# Design review: a nanobody against ferredoxin

Target, ferredoxin: MADKADKVPENVPGPYYVDEECIACGICIETAPENFKMNEDGSKAYVYRQPETDEEIDTCEDALAECPVDAIGNDG

Starting nanobody, numbered sequentially along its chain: QVQLQESGGGLVQAGGSLRLSCAASGTDISDAVMGWYRQAPGKEREFVATIASNGRTKYADSVKGRFTISRDNAKNTVYLQMNSLKPEDTAVYYCAVWDFYYDLYYGVDRYWGQGTQVTVSS

Backbone model:
Amino acid sequence: MADKADKVPENVPGPYYVDEECIACGICIETAPENFKMNEDGSKAYVYRQPETDEEIDTCEDALAECPVDAIGNDG
Amino acid sequence: QVQLQESGGGLVQAGGSLRLSCAASGTDISDAVMGWYRQAPGKEREFVATIASNGRTKYADSVKGRFTISRDNAKNTVYLQMNSLKPEDTAVYYCAVWDFYYDLYYGVDRYWGQGTQVTVSS
């Protein structure tokens, strides 16, 4: 489970976030491109826009489920 | 060019086991995230398991405790050991690799294998 105490700094406020365990694999960006993007130096993904529709929530939950390092949380 | 070749599928009785293999070429999987997905007839392709380059793994709840993903970087191959198989595990299983890059812009390429059929009879 991701740790909200270790959120990467670029996340916008809201329930979804990426933490420091992220390895920049990009799976979440492919799965939920409306919500996740890569930071400037390519080292971490982050949430740039919180999901607004049920469909976006579903894709954010898919991204959370697929992350091999459990770097994505929804309890932020 | 990245290519993935799955093998090891087949027909098996409920409670049985199968081991799927996915041999990669055209990329070195040592730095890649690899995964397995499956698609049953009439259903959307669903996540099964991922394995990160550092060896960490994630599983769908429906397979946790029964399936194990692993990698052999020397053979450029990822595996899915499937134990305690159930009829609801019947699907075509697809291997995936993600190739993420940053040049002038962020890009991601996901490559799929052709799939291998797993059929679990009751």

All structures and binding outcomes here were computed, and none was measured.

## Around target Ile27, Glu30 and Asp70

The first variant made the binder replacements Val33Phe, Thr57Pro and Trp98Asn, and predicted affinity was far lower than for the template (the best design so far, here the start). Val33 had nestled against target Cys25, Ile27 and Pro68, while Trp98 had covered target Ile27 and hydrogen-bonded to Glu30. No reliable complex emerged, perhaps because phenylalanine crowded this patch and asparagine left it uncovered.

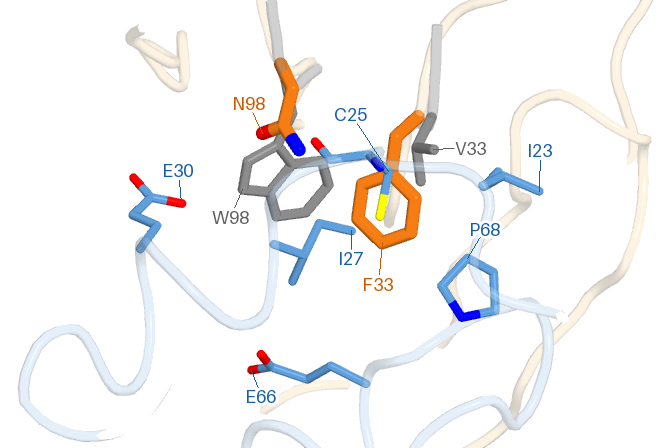
Val33Phe and Trp98Asn overlaid on the template pose near target Ile27, Glu30 and Pro68, with old side chains gray, new ones orange and target residues blue. Only one of the repeated predictions is pictured each time, with dashes for its possible hydrogen bonds; the text goes by what most predictions agree on, which may be fewer bonds.

With Trp98Tyr, Phe100Glu and Arg110Asp, computed binding went down sharply. Phe100 had lain against target Cys25, Gly26 and Ile27, and Arg110 had formed a salt bridge with target Glu30. The variant's placement was uncertain, but that glutamate plausibly repelled the new carboxylates.

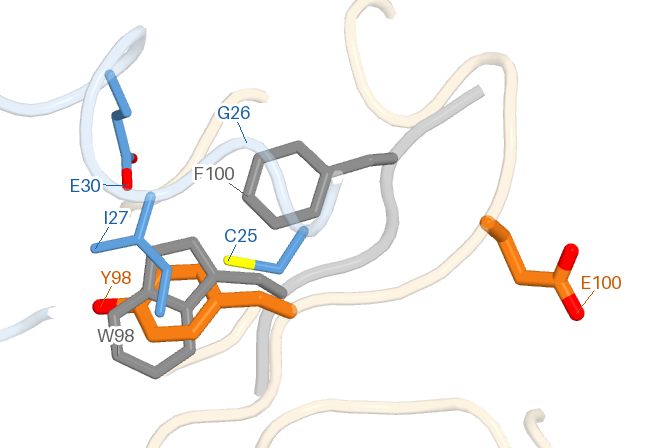
Trp98Tyr and Phe100Glu overlaid near target Cys25, Gly26, Ile27 and Glu30.

Lys58Met with Tyr102Lys was predicted to destabilize the complex severely, leaving no dependable pose. Lys58 had paired with target Asp70 and hydrogen-bonded to the target backbone at Leu64 and Ala65, whereas Tyr102 had made no lasting contact. Methionine lacks the ammonium group those bonds require, making it the likelier cause.

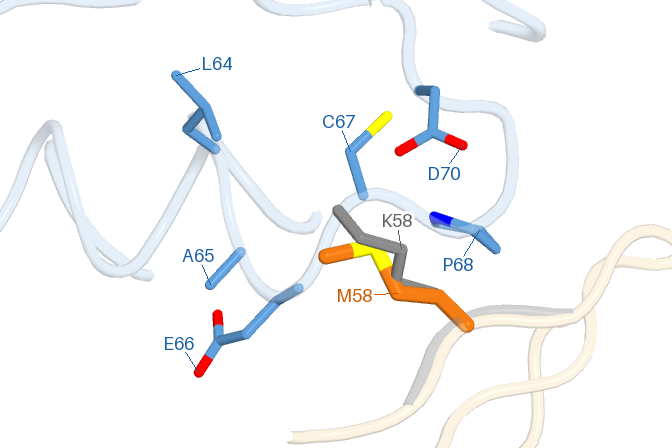
Lys58Met overlaid near target Leu64, Ala65 and Asp70.

## CDR2 and CDR3 along the target loops

Predicted binding was greatly reduced by Asn54Ser and Phe100Leu. Asn54 had only grazed target Ile23 and Val69, and leucine removed the ring beside target Cys25. With no trustworthy new structure, the contacts did not explain so large a loss.

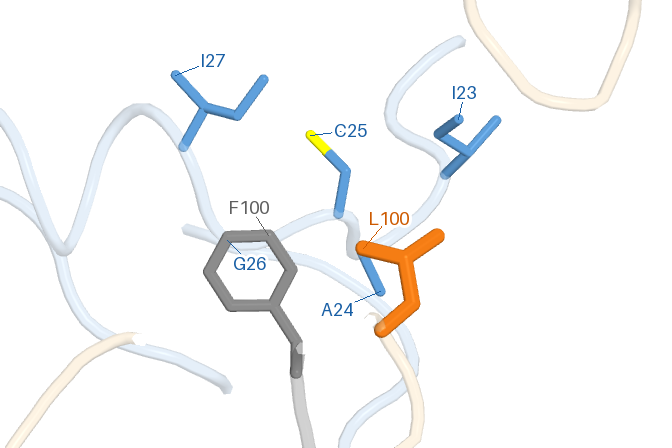
Phe100Leu overlaid near target Cys25, Gly26 and Ile27.

Asn54Gly, Asp99Leu and Tyr105Ser gave much lower predicted affinity and no settled pose. Neither Asp99 nor Tyr105 had touched the target consistently, and Asn54 had done so only lightly, so direct contacts offered little explanation.

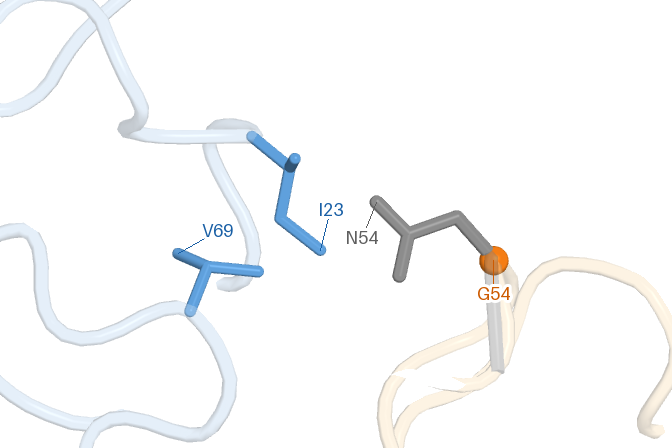
Asn54Gly overlaid near target Ile23 and Val69.

Computed binding went down with Arg56Gly, Thr57Asp and Phe100Tyr. Arg56 had formed a salt bridge with target Glu21, rested on target Val69 and hydrogen-bonded to its backbone. The new arrangement was unresolved, but glycine has no side chain to do this work.

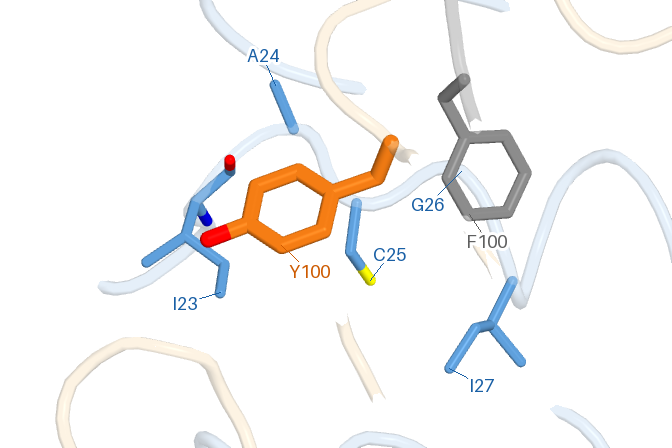
Phe100Tyr overlaid near target Cys25, Gly26 and Ile27.

Lys58Pro, Tyr102Met and Tyr106Thr strongly reduced predicted binding, and the binder could not be placed reliably. Proline could not supply lysine's charge to target Asp70, and threonine was probably too short to replace the Tyr106 ring against target Ile29 and Met38.

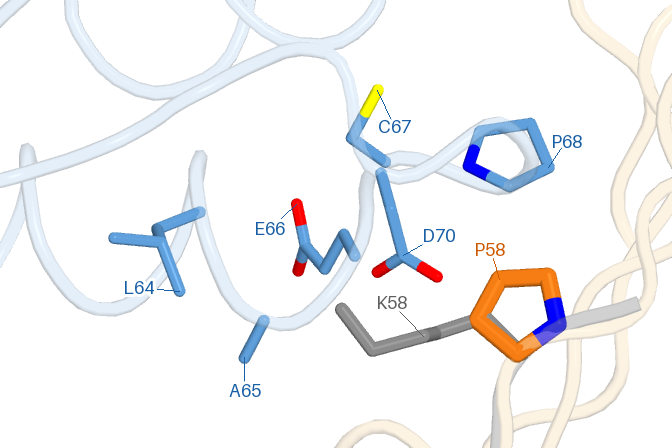
Lys58Pro overlaid near target Leu64, Ala65 and Asp70.

## The target Met38 and Pro68 patches

For Thr57Ser, Tyr105Gly and Tyr106Phe, predicted affinity was higher, and this variant became the template. Phe106 kept the contacts with target Ile29 and Met38 and added Gly26, while binder Trp98 gained packing against target Glu30. Ser57 still only brushed target Pro68, and Gly105 stayed out of steady contact. Losing the hydroxyl at 106 may have suited this nonpolar patch, though that replacement was not isolated.

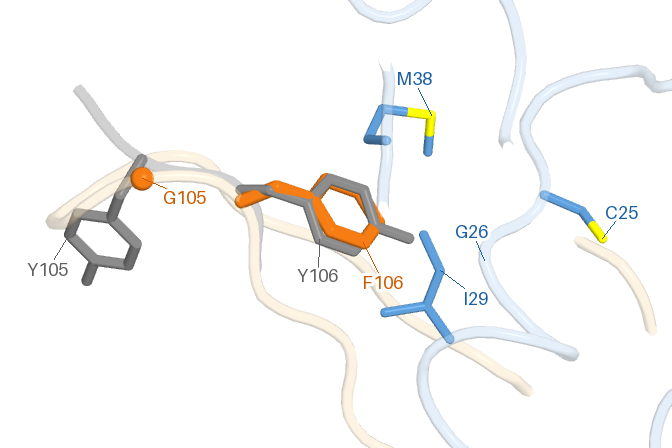
Tyr106Phe and Tyr105Gly with target Gly26, Ile29 and Met38.

Ile51Val, Ala52Gly and Phe106Leu sent computed binding far down, with no convincing pose. Ala52 had sat against target Pro68, which Ile51 only skimmed. Removing the alanine methyl and the Phe106 ring probably loosened both nonpolar patches at once.

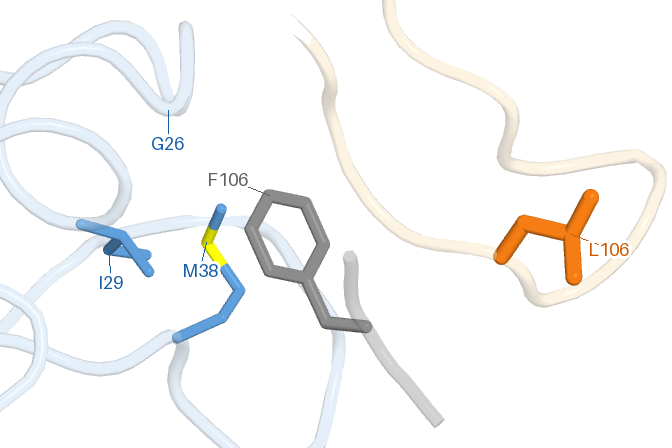
Phe106Leu overlaid near target Gly26, Ile29 and Met38.

Asn54Asp, Ser57Thr and Phe100Pro were predicted to destabilize the complex. Binder positions 54 and 100 lost already faint contacts, while Thr57 still grazed target Pro68. Elsewhere, Arg56 lost its hydrogen bond to target Val69, Lys58 its packing against target Pro68, and Trp98 its packing against target Glu30, suggesting a shift across the interface.

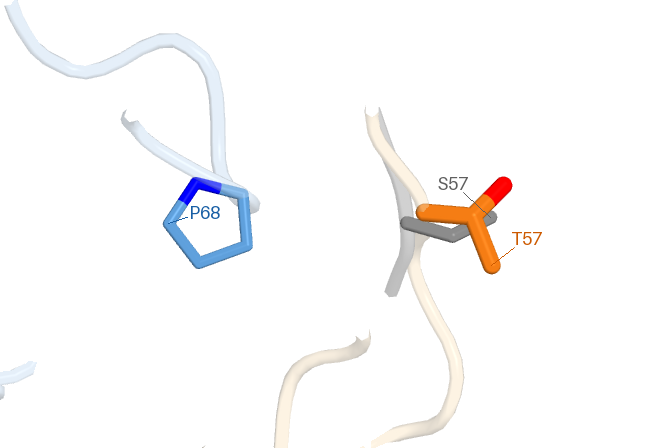
Ser57Thr beside target Pro68.

Predicted affinity was far lower with Ile51Leu, Arg56Gln and Ser57Arg. Positions 51 and 57 had hardly reached target Pro68. The new geometry was uncertain, but neutral glutamine could not preserve the salt bridge to target Glu21, and an arginine next door apparently did not compensate.

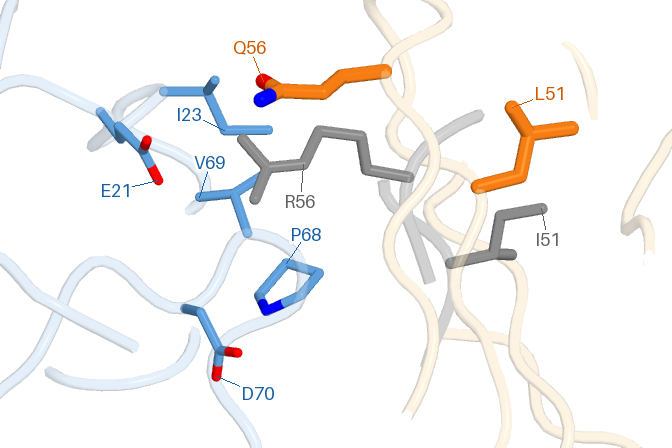
Arg56Gln and Ile51Leu with target Glu21, Pro68 and Val69.

Thr50Leu, Arg56Trp and Val108Thr also greatly reduced predicted binding and left the pose undefined. Thr50 had hydrogen-bonded to the backbone of target Glu66, and Val108 had lain against target Gly26, Ile29 and Glu30. The variant probably traded polar bonds for bulk at 50 and 56, while putting a hydroxyl into a packing position.

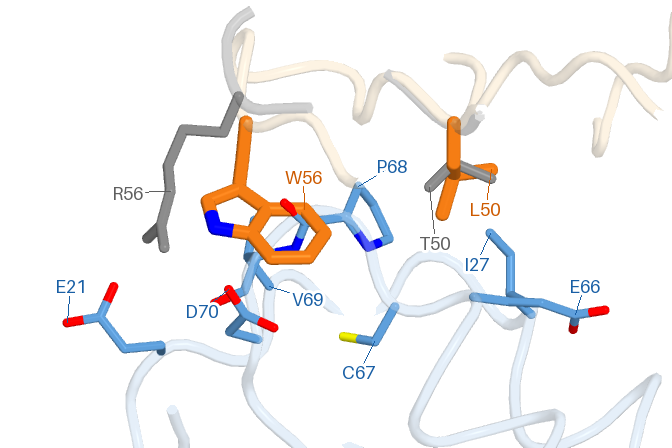
Arg56Trp and Thr50Leu overlaid near target Glu21, Glu66 and Val69.

Ala52Ile, Trp98Ile and Phe106Glu were predicted to destabilize the complex heavily, and no credible structure resulted. Likely liabilities were a branched side chain crowding target Pro68, loss of the indole hydrogen bond to target Glu30, and a charge facing target Ile29 and Met38.

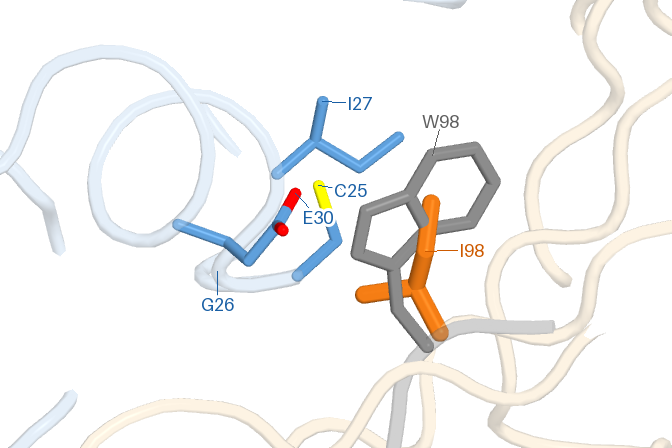
Trp98Ile overlaid near target Ile27 and Glu30.

## The CDR3 loop and the flanks of CDR2

With Leu104Tyr and Gly107His, computed binding went up, and both were carried into the template. Neither position contacted the target steadily before or after, so the contacts did not explain the gain. Replacing glycine may have restrained the loop between binder Phe106 and Val108.

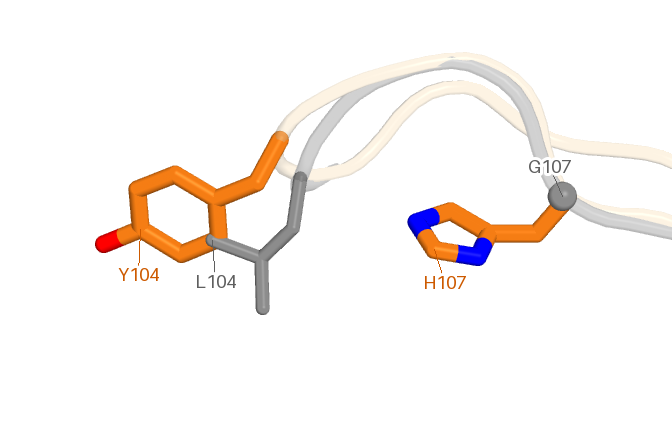
Leu104Tyr and Gly107His, with no target residue close enough to draw.

Thr50Arg, Phe106Trp and Arg110Lys gave far lower predicted affinity and no reliable placement. Arginine may not have fitted where Thr50 met the backbone of target Glu66, and tryptophan may have overfilled the patch at target Met38. Arg110 had engaged target Glu30 and Thr31, but its share could not be separated.

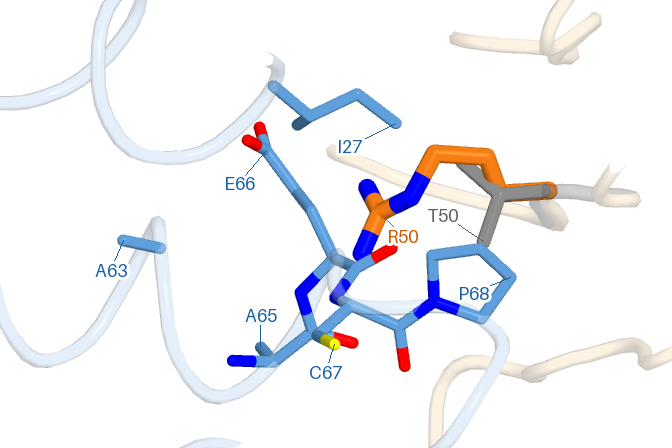
Thr50Arg overlaid near target Ile27, Glu66 and Pro68.

Predicted binding was sharply reduced by Thr50Leu, Ser57Val and Phe106Leu, again without a dependable pose. The replacements removed both the hydroxyl facing target Glu66 and the ring covering target Gly26, Ile29 and Met38. Either loss seemed more consequential than the change at the peripheral position 57.

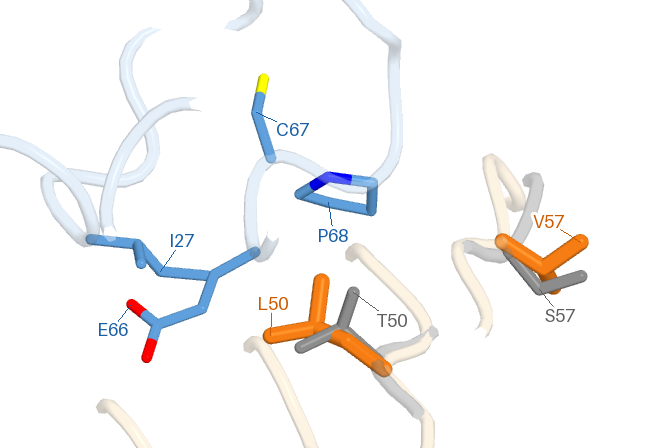
Thr50Leu and Ser57Val overlaid near target Glu66 and Pro68.

Ser57Asp with Tyr102Leu lowered predicted affinity. Asp57 still brushed target Pro68, but Leu102 lost the tyrosine's light touch on target Met38 and Gly42. Although Lys58 gained packing against target Ala65, Trp98 and Val108 lost theirs against target Glu30 and Ile29, respectively, and Arg110 lost its hydrogen bond to target Thr31. CDR3 appeared to sit less snugly.

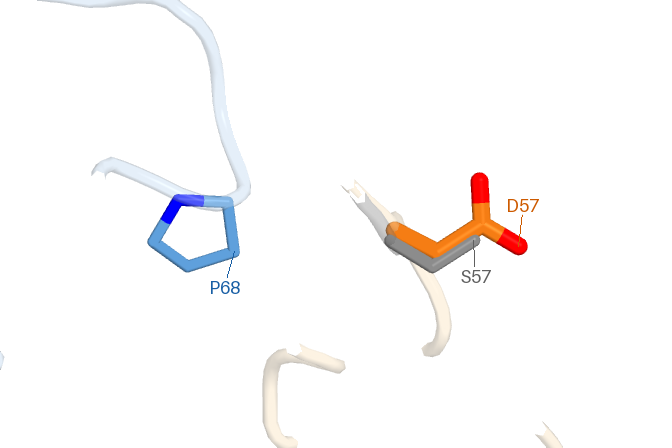
Ser57Asp beside target Pro68.

## CDR3 at target Cys25 and Glu30

Asp99Leu, Phe100Pro and Arg110Lys were predicted to stabilize the complex and entered the template. Lys110 kept the salt bridge to target Glu30 but not the bond to Thr31, and Val108 lost contact with target Ile29. Pro100 only grazed target Cys25, as Phe100 had by then, and position 99 remained without steady contact. The contacts did not account for the gain; a stiffer loop or one less negative charge near an acidic target might.

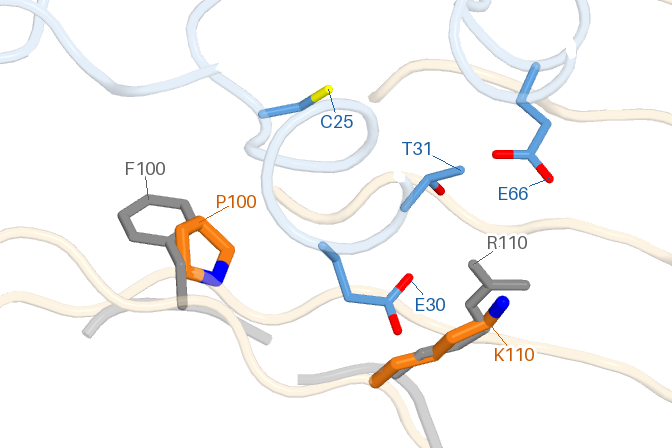
Arg110Lys and Phe100Pro with target Cys25, Glu30 and Thr31.

Computed binding went down with Pro100Ile, Phe106Tyr and Lys110Arg. Ile100 pressed against target Cys25, and Arg110 retained the salt bridge to target Glu30. Tyr106 kept target Met38 and hydrogen-bonded to the backbone of target Gly42, but left Gly26 and Ile29. The new bond may not have repaid that lost packing.

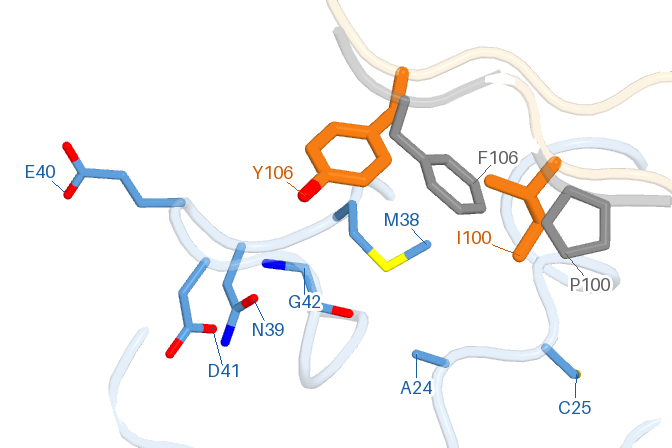
Phe106Tyr and Pro100Ile with target Cys25, Met38 and Gly42.

## The whole interface

The best design carried Thr57Ser, Asp99Leu, Phe100Pro, Leu104Tyr, Tyr105Gly, Tyr106Phe, Gly107His and Arg110Lys. Its predicted affinity was far higher than the starting design's, and its interface was modelled with confidence.

Final sequence: QVQLQESGGGLVQAGGSLRLSCAASGTDISDAVMGWYRQAPGKEREFVATIASNGRSKYADSVKGRFTISRDNAKNTVYLQMNSLKPEDTAVYYCAVWLPYYDYGFHVDKYWGQGTQVTVSS

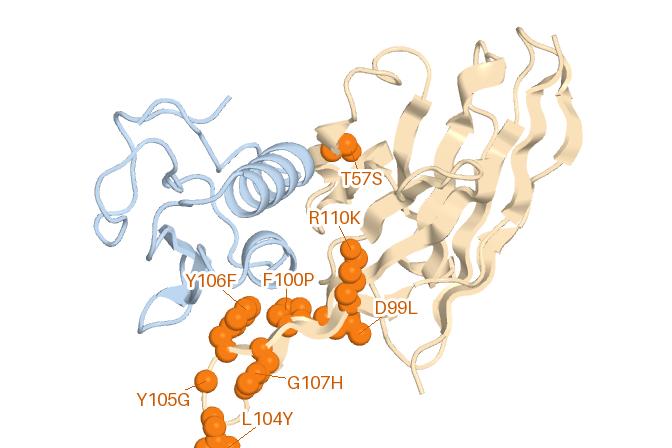
The final complex, with the target pale blue, the binder pale orange and side chains that differ from the start as orange spheres.

Because replacements always came in groups, the preferences at single positions remained inferences. The predictions favored positive binder side chains facing the target's acids: Arg56 at Glu21, Lys58 at Asp70, and lysine or arginine at 110 against Glu30. They also favored keeping the hydrogen bonds from binder Tyr37 and Thr50 to target Glu66, with binder Phe47 packed alongside.

Among the packing positions, they favored compact Val33 and Ala52 against target Pro68, Trp98 across target Ile27 and Glu30, Val108 beside target Gly26, and Phe106 on target Gly26, Ile29 and Met38. CDR3 positions with little direct contact changed in every improved variant. Variants with reduced predicted binding suggested what to avoid: bulk at binder positions 33, 50 or 52, loss of positive charge at 56, 58 or 110, acids at the CDR3 contacts, and replacement of Trp98 or Phe106.